# Designing a nanobody against pyrroloquinoline-quinone synthase

The target is bacterial pyrroloquinoline-quinone synthase.

Target sequence: MLITDTLSPQAFEEALRAKGAFYHIHHPYHIAMHNGDATREQIQGWVANRFYYQTTIPLKDAAIMANCPDAQTRRKWVQRILDHDGSHGEDGGIEAWLRLGEAVGLSRDDLLSERHVLPGVRFAVDAYLISLVAPAGRRRPAAP

Starting nanobody, numbered sequentially along the chain: EVQLVESGGGLVQAGGSLRLSCVASGITDGILFYAWYRQPPGNERDWVATILGAIPLYADSVKGRFTVSRDNAKNTLYLQMNSLEPEDTATYYCWDLDDDIWGQGTLVTVSS

In silico complex, binder last:
């Protein structure tokens, strides 16, 4: 099967997002955060665990670009990487997450060390990323 | 594709109030994890406020003056800004935390 699957750019992007949505809706603190029931510790846990996923997004974006033949769509994904990592001396979304962590009472080292990442979250995020960067033995790339 | 459009900025005298809006399109789950950041002229973006589901968080510099809220029927995030100070002058950006999507910004100028 060719890496350049016959899906349209929009359908390709939607398939990638659908695969990623499973992680977001099953995070252990998501419902408590949504309902306003979360304790300070649960908020901190949510932030630390979501930060781990956020650090993988530039890697995921690079894998998506490697499988996308359309240059205009690839330019969008390059901008996504810059949005996360920052560019030209400006901070990106990764830094915004670190500042959110500080706002909820975490240190930057609490986030950067990954010491608060739950084993199940780490396994799920790592498996998701591996599925995106694996050699072309799949029918199509995984969701963002 | 998620798109965010901020509005409600403008020129206001110190002590005044403004309400900013951020309309989200292309979202499927409502306004869940969103933030307001601001970039003063010539400076870095600073965090202002975040809403995590139903939980609001505020920078110390705006606590008691700013209120973040949402209306999921309209897919809109709001920032109510009261007792504005010249130091609040900045371009205000809406940020979708999970998708890492930013709006184009709306300028707030607070004159003394």
């Amino acid at each position: 099967m060719l890496i350049t699957d016959t899906l349209s750019p929009q359908a390709f992007e939607e398939a990638l997002r659908a695969k990623g949505a499973f992680y977001h809706i099953h995070h252990p603190y998501h419902i408590a955060m949504h309902n306003g029931d979360a304790t300070r510790e649960q908020i901190q846990g949510w932030v630390a665990n979501r930060f781990y996923y956020q650090t993988t997004i530039p890697l995921k974006d690079a894998a998506i670009m490697a499988n996308c033949p359309d240059a205009q769509t690839r330019r969008k994904w390059v901008q996504r990487i810059l949005d996360h990592d920052g560019s030209h001396g400006e901070d990106g979304g990764i830094e915004a997450w670190l500042r959110l962590g500080e706002a909820v009472g975490l240190s930057r080292d609490d986030l950067l060390s990954e010491r608060h990442v739950l084993p199940g979250v780490r396994f799920a995020v790592d498996a998701y990323l591996i599925s995106l960067v694996a050699p072309a033995g799949r029918r199509r790339p995984a969701a963002p | 594709e998620v798109q965010l459009v901020e509005s409600g900025g403008g020129l206001v005298q110190a002590g005044g109030s403004l309400r900013l809006s951020c309309v989200a399109s292309g979202i499927t789950d409502g306004i869940l994890f969103y933030a307001w950041y601001r970039q003063p002229p010539g400076n870095e973006r600073d965090w202002v406020a975040t809403i995590l589901g139903a939980i609001p968080l505020y920078a110390d510099s705006v606590k008691g003056r700013f209120t973040v809220s949402r209306d999921n029927a309209k897919n809109t995030l709001y920032l109510q800004m009261n007792s504005l100070e010249p130091e609040d002058t900045a371009t205000y950006y809406c940020w979708d935390l999970d998708d890492d999507i930013w709006g184009q910004g709306t300028l707030v100028t607070v004159s003394s």

All structures and binding outcomes here are computed predictions, not measurements.

## Alanine 54 to serine, aspartate 99 to asparagine, aspartate 100 to alanine

Problem: In the binder's CDR2, Ala54 shares a backbone hydrogen bond with target Met33. In CDR3, the Asp99 and Asp100 backbones bond to target Arg80, and Asp100 also bonds to target His84. What does replacing all three do?

Solution: Predicted binding is about the same, so the starting design stays. Ser54 and Asn99 add hydrogen bonds to target His34 and Arg17, respectively, while Ala100 loses its bonds. Gains and losses may cancel.

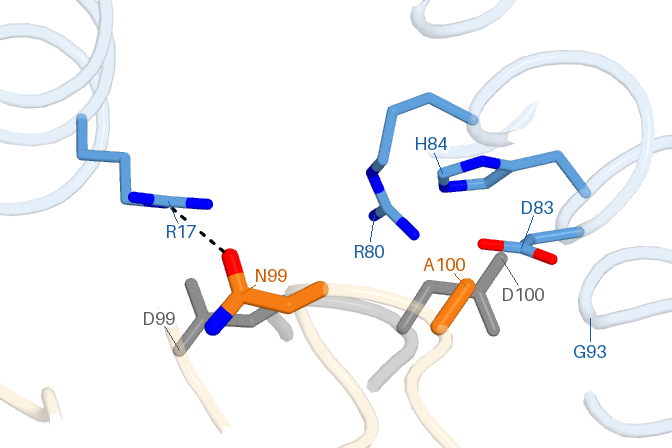
Aspartate 100 to alanine and aspartate 99 to asparagine near target Arg17, Arg80 and His84, with old side chains gray, new ones orange and target residues blue. In every panel, a dashed line is a polar contact in that particular model; the text follows the consensus of the predictions, so the two can differ.

## Alanine 54 to isoleucine, aspartate 98 to glutamate, aspartate 99 to histidine

Problem: Binder Asp98 in CDR3 forms a salt bridge with target Arg50, while Ala54 and Asp99 bond through their backbones. How do larger residues fare?

Solution: This variant is a far poorer predicted binder. It cannot be placed reliably on the target, so contacts cannot explain the loss.

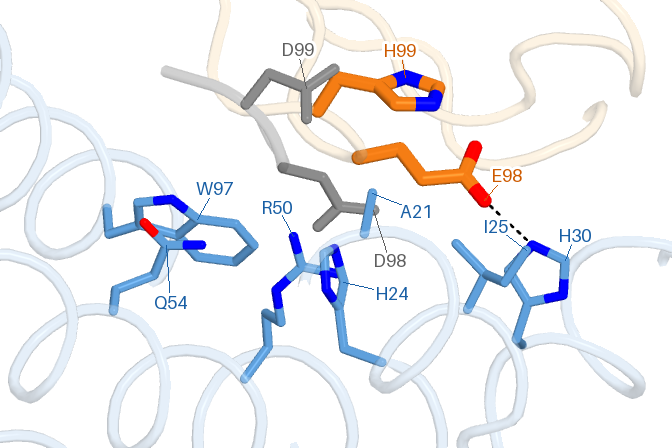
Aspartate 98 to glutamate and aspartate 99 to histidine, with target Arg50 and Gln54.

## Aspartate 100 to histidine

Problem: Binder Asp100 bonds to target Arg80 and His84. What happens when a ring replaces the acid?

Solution: Predicted binding is essentially unchanged, and aspartate stays. His100 hydrogen-bonds to target Gln54 and His84, but the binder's framework Asp46 loses its salt bridge to target Arg99, perhaps offsetting any gain.

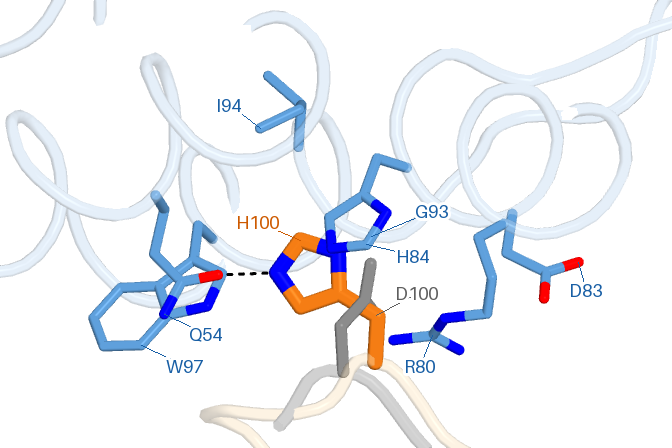
Aspartate 100 to histidine near target Gln54, Arg80 and His84.

## Leucine 32 to asparagine, aspartate 100 to alanine

Problem: Binder Leu32 in CDR1 only grazes target His34, while Asp100 lies against target His84. What if the first turns polar and the second loses its charge?

Solution: The result is a better predicted binder and becomes the best design so far. Asn32 hydrogen-bonds to His34, and Ala100 rests against target Asp83 and His84. Removing a negative charge beside Asp83 may help, but neither substitution is tested alone.

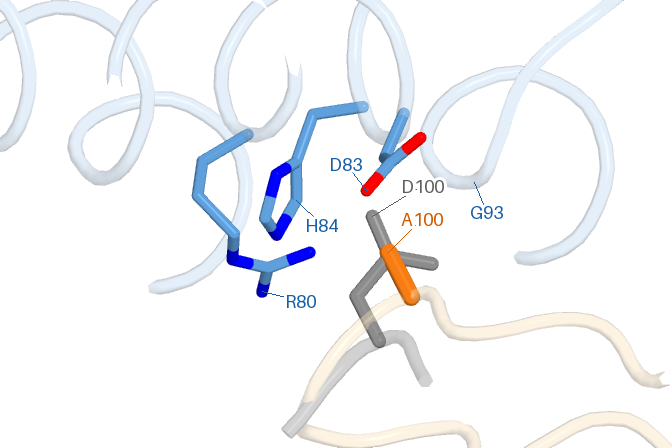
Aspartate 100 to alanine beside target Asp83 and His84.

## Asparagine 32 to arginine, isoleucine 55 to threonine, isoleucine 101 to histidine

Problem: Binder Asn32 bonds to target His34, Ile55 in CDR2 covers target Met33 and Ile43, and Ile101 in CDR3 skims target Arg80 and Asp83. Does more polarity suit these sites?

Solution: This is a poorer predicted binder. Arg32 and His101 find no lasting partners, and Thr55 trades its packing for a bond to the Met33 backbone. Lost hydrophobic contact plausibly contributes.

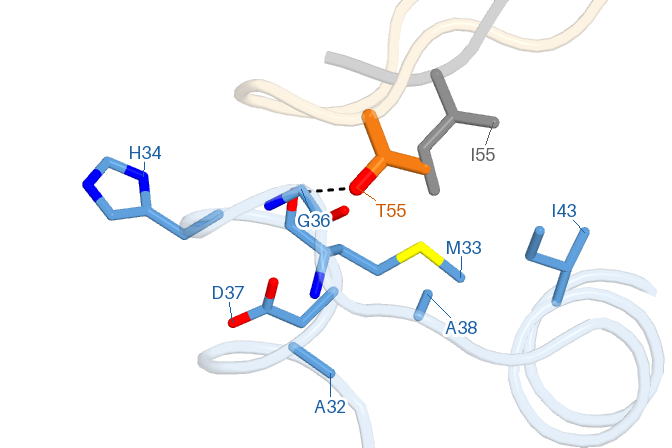
Isoleucine 55 to threonine near target Met33 and Ile43.

## Aspartate 99 to asparagine

Problem: Binder Asp99 bonds to target Arg80. Does its charge matter?

Solution: Predicted binding holds level, and aspartate stays. The bond survives, presumably because it uses the binder's backbone. Asn32 loses its hydrogen bond to target His34 without evident cost.

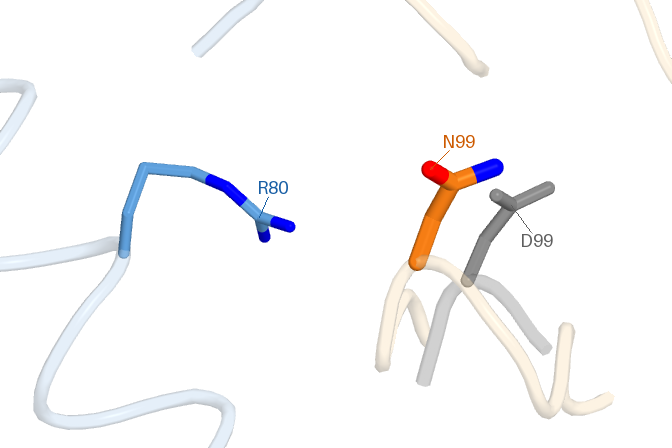
Aspartate 99 to asparagine beside target Arg80.

## Leucine 97 to glycine

Problem: Binder Leu97 in CDR3 leans on target Trp97 and bonds to it through the backbone. What follows from removing the side chain?

Solution: Glycine gives a better predicted binder and is carried forward. The backbone bond remains, binder Phe33 gains contact with target Trp97 and Leu100, and Asn32 leaves target His34. Leucine's particular shape may have hindered neighboring residues from settling.

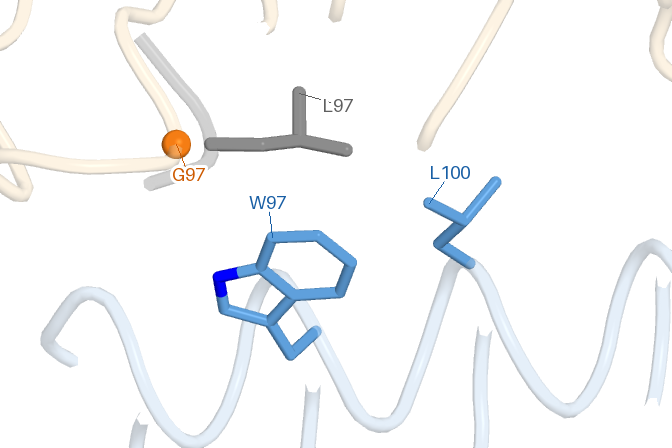
Leucine 97 to glycine near target Trp97 and Leu100.

## Phenylalanine 33 to proline, alanine 54 to serine, glycine 97 to tyrosine

Problem: Binder Phe33 in CDR1 touches target Trp46, Trp97 and Leu100. Ala54 and Gly97 make backbone bonds to target Met33 and Trp97, respectively. How does changing all three loops turn out?

Solution: The variant is a better predicted binder, and all three substitutions are kept. The nanobody shifts, Pro33 retains phenylalanine's partners, and Tyr97 lies against target Ala96, Trp97 and Leu100. Binder Ile31 now reaches target His30, His34 and Trp46, while Ser54 hardly participates. Compact proline may leave room for tyrosine on this hydrophobic patch, though their effects cannot be separated.

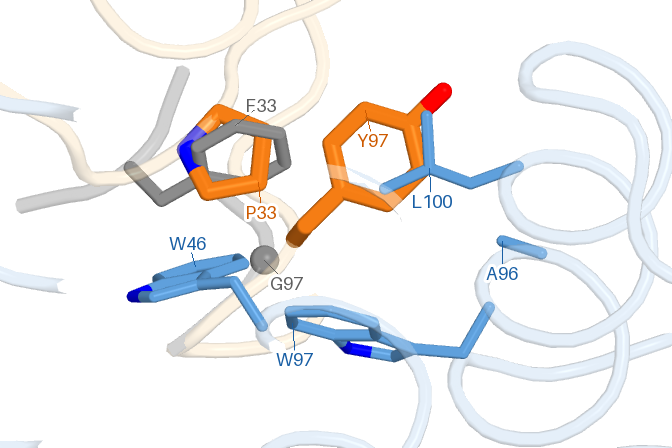
Phenylalanine 33 to proline and glycine 97 to tyrosine, with target Trp46, Trp97 and Leu100.

## Tryptophan 95 to tyrosine, aspartate 99 to methionine

Problem: Binder Trp95 in CDR3 covers target Gly93 and Ala96, and Asp99 bonds to target Arg80. What do a smaller ring and a nonpolar chain do?

Solution: This is a comparable predicted binder and is not adopted. Tyr95 touches only Ala96, and Met99 keeps the backbone bond. Either ring may cover enough of this helix.

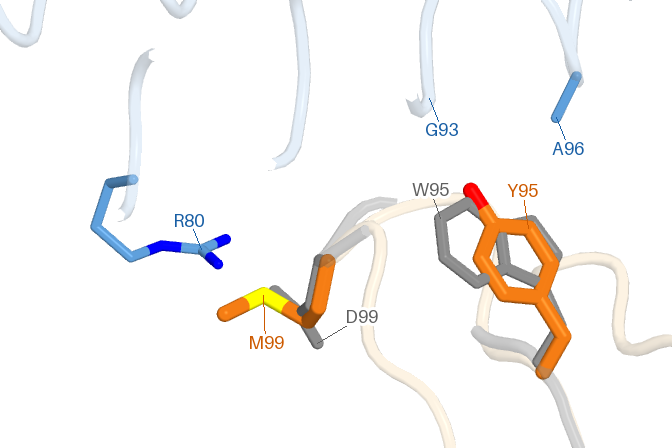
Aspartate 99 to methionine and tryptophan 95 to tyrosine near target Arg80, Gly93 and Ala96.

## Threonine 50 to tyrosine, aspartate 99 to isoleucine

Problem: Binder Thr50 in CDR2 just brushes target Leu100, while Asp99 holds target Arg80. What does added bulk bring?

Solution: It yields a poorer predicted binder. Tyr50 meets target Leu100 and Ala103, and Ile99 retains the backbone bond, so the contacts leave the decline unexplained.

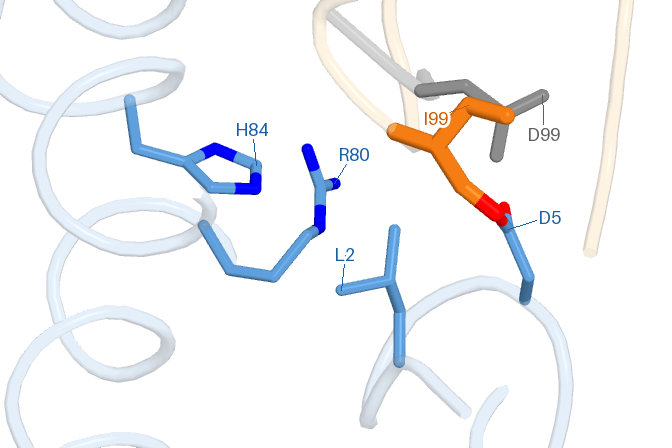
Aspartate 99 to isoleucine near target Arg80 and His84.

## Threonine 50 to aspartate, leucine 52 to lysine, aspartate 98 to asparagine

Problem: Binder Thr50 sits near target Leu100, Leu52 in CDR2 contacts target Met33 and Trp46, and Asp98 engages target Arg50 and Gln54. What does rearranging the charges do?

Solution: A far poorer predicted binder results. Asn98 keeps only a hydrogen bond to Arg50, Lys52 lies against Met33, Trp46 and Leu100, and Asp50 stays marginal. Losing the salt bridge and putting charge on a hydrophobic surface could both be costly.

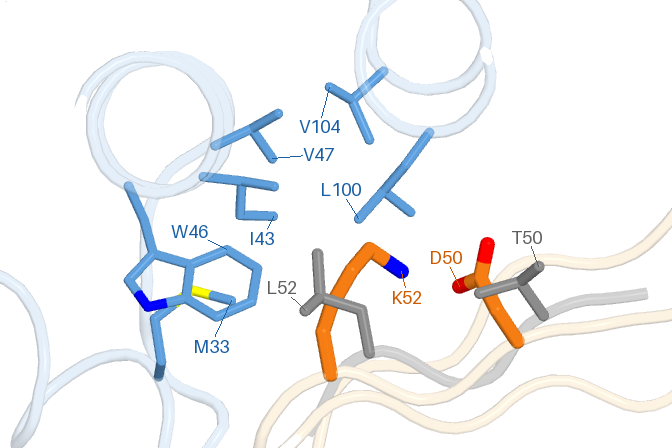
Leucine 52 to lysine and threonine 50 to aspartate near target Met33, Trp46 and Leu100.

## Proline 33 to isoleucine

Problem: Binder Pro33 nestles against target Trp46, Trp97 and Leu100. Can another nonpolar residue serve?

Solution: Isoleucine makes a poorer predicted binder. It touches only Trp46, and binder Ile31 loses target His34 and Trp46 while gaining target His24. Proline's ring probably helps shape CDR1 to fit.

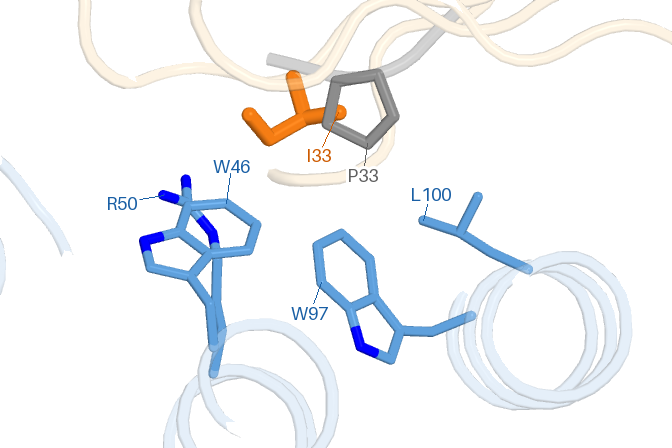
Proline 33 to isoleucine, with target Trp46, Trp97 and Leu100.

## Aspartate 99 to tyrosine

Problem: Binder Asp99 contacts target Arg80 through its backbone. What does an aromatic side chain change?

Solution: Predicted binding is much the same, so aspartate remains. Tyr99 keeps the bond and reaches target Glu14 and Arg17, contacts that apparently add little.

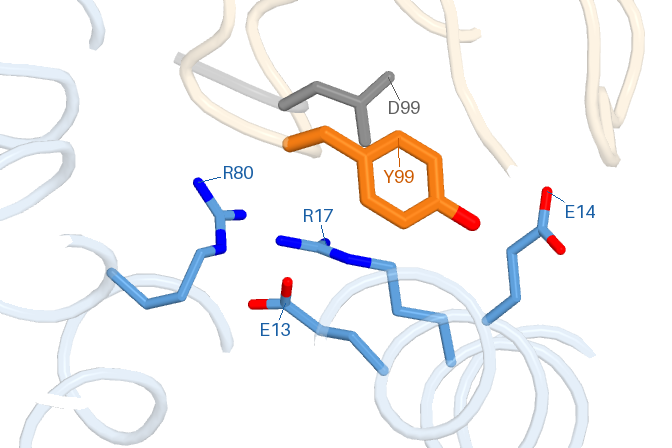
Aspartate 99 to tyrosine near target Glu14, Arg17 and Arg80.

## Aspartate 29 to serine, aspartate 99 to asparagine, alanine 100 to proline

Problem: Binder Asp29 in CDR1 touches target His30, Asp99 bonds to target Arg80, and Ala100 meets target Asp83 and His84. How does this combination fare?

Solution: It is a poorer predicted binder. Ser29 and Asn99 disengage, and Pro100 gains target Gly93 as binder Trp95 loses it. Since asparagine alone was tolerated earlier, serine or proline's backbone constraint seems the likelier cause.

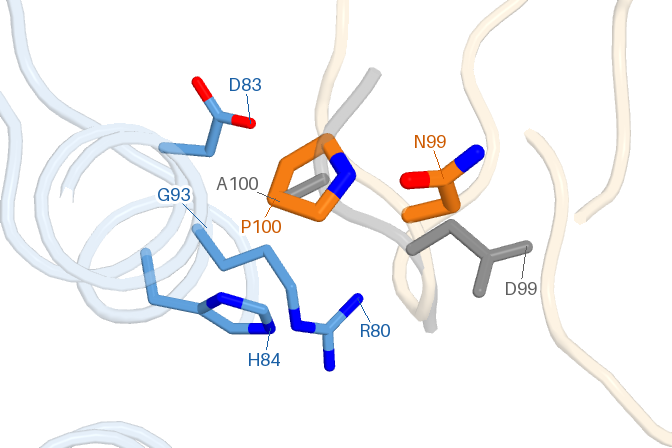
Alanine 100 to proline and aspartate 99 to asparagine near target Arg80, His84 and Gly93.

## Isoleucine 31 to glutamine, leucine 52 to lysine, aspartate 99 to threonine

Problem: Binder Ile31 and Leu52 both contact target Met33 and Trp46, and Asp99 bonds to target Arg80. What happens with polar replacements?

Solution: The variant is a far poorer predicted binder. The nanobody shifts, Gln31 and Thr99 make only glancing contact, Lys52 keeps just Trp46, and binder Pro33 loses its packing. Disruption of the hydrophobic cluster is a likely reason.

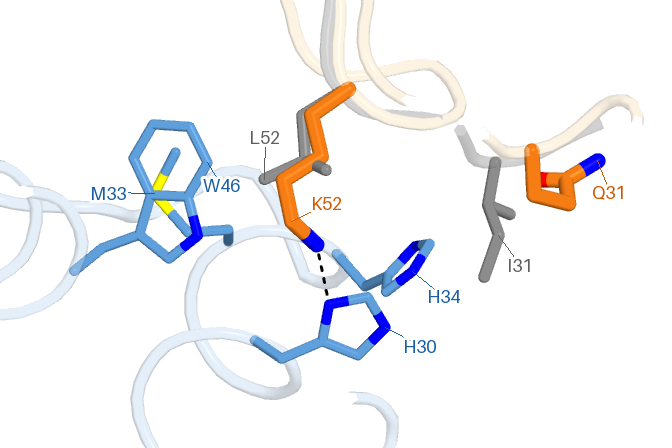
Leucine 52 to lysine and isoleucine 31 to glutamine near target Met33 and Trp46, with the old binder laid onto the new pose.

## What this target wants

The best design overall: EVQLVESGGGLVQAGGSLRLSCVASGITDGINPYAWYRQPPGNERDWVATILGSIPLYADSVKGRFTVSRDNAKNTLYLQMNSLEPEDTATYYCWDYDDAIWGQGTLVTVSS

It carries Asn32, Pro33, Ser54, Tyr97 and Ala100, and is a far better predicted binder than the start.

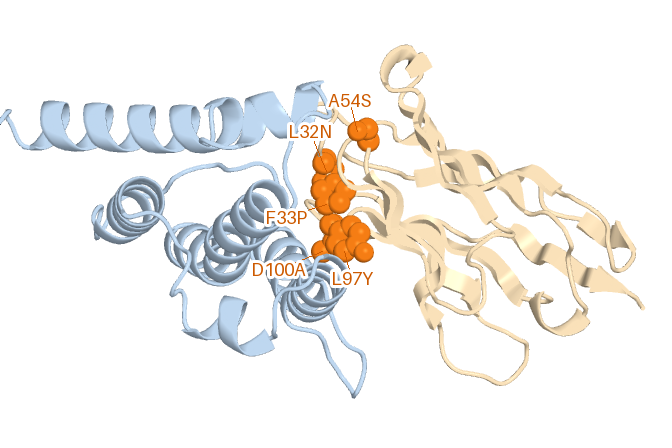
The final complex, with the target pale blue, the binder pale orange and side chains that differ from the start as orange spheres.

The predictions favor nonpolar binder residues at 31, 52 and 55 around target Met33, proline at 33, and aromatic rings at 95 and 97 along the target helix bearing Ala96 and Trp97. They also favor keeping aspartate at 98 opposite target Arg50, with alanine a suitable choice at 100. Position 99 bonds through its backbone and accepts varied side chains.

They disfavor isoleucine at 33 and combinations that put polar or charged residues at 31, 52 or 55, or that replace Asp98.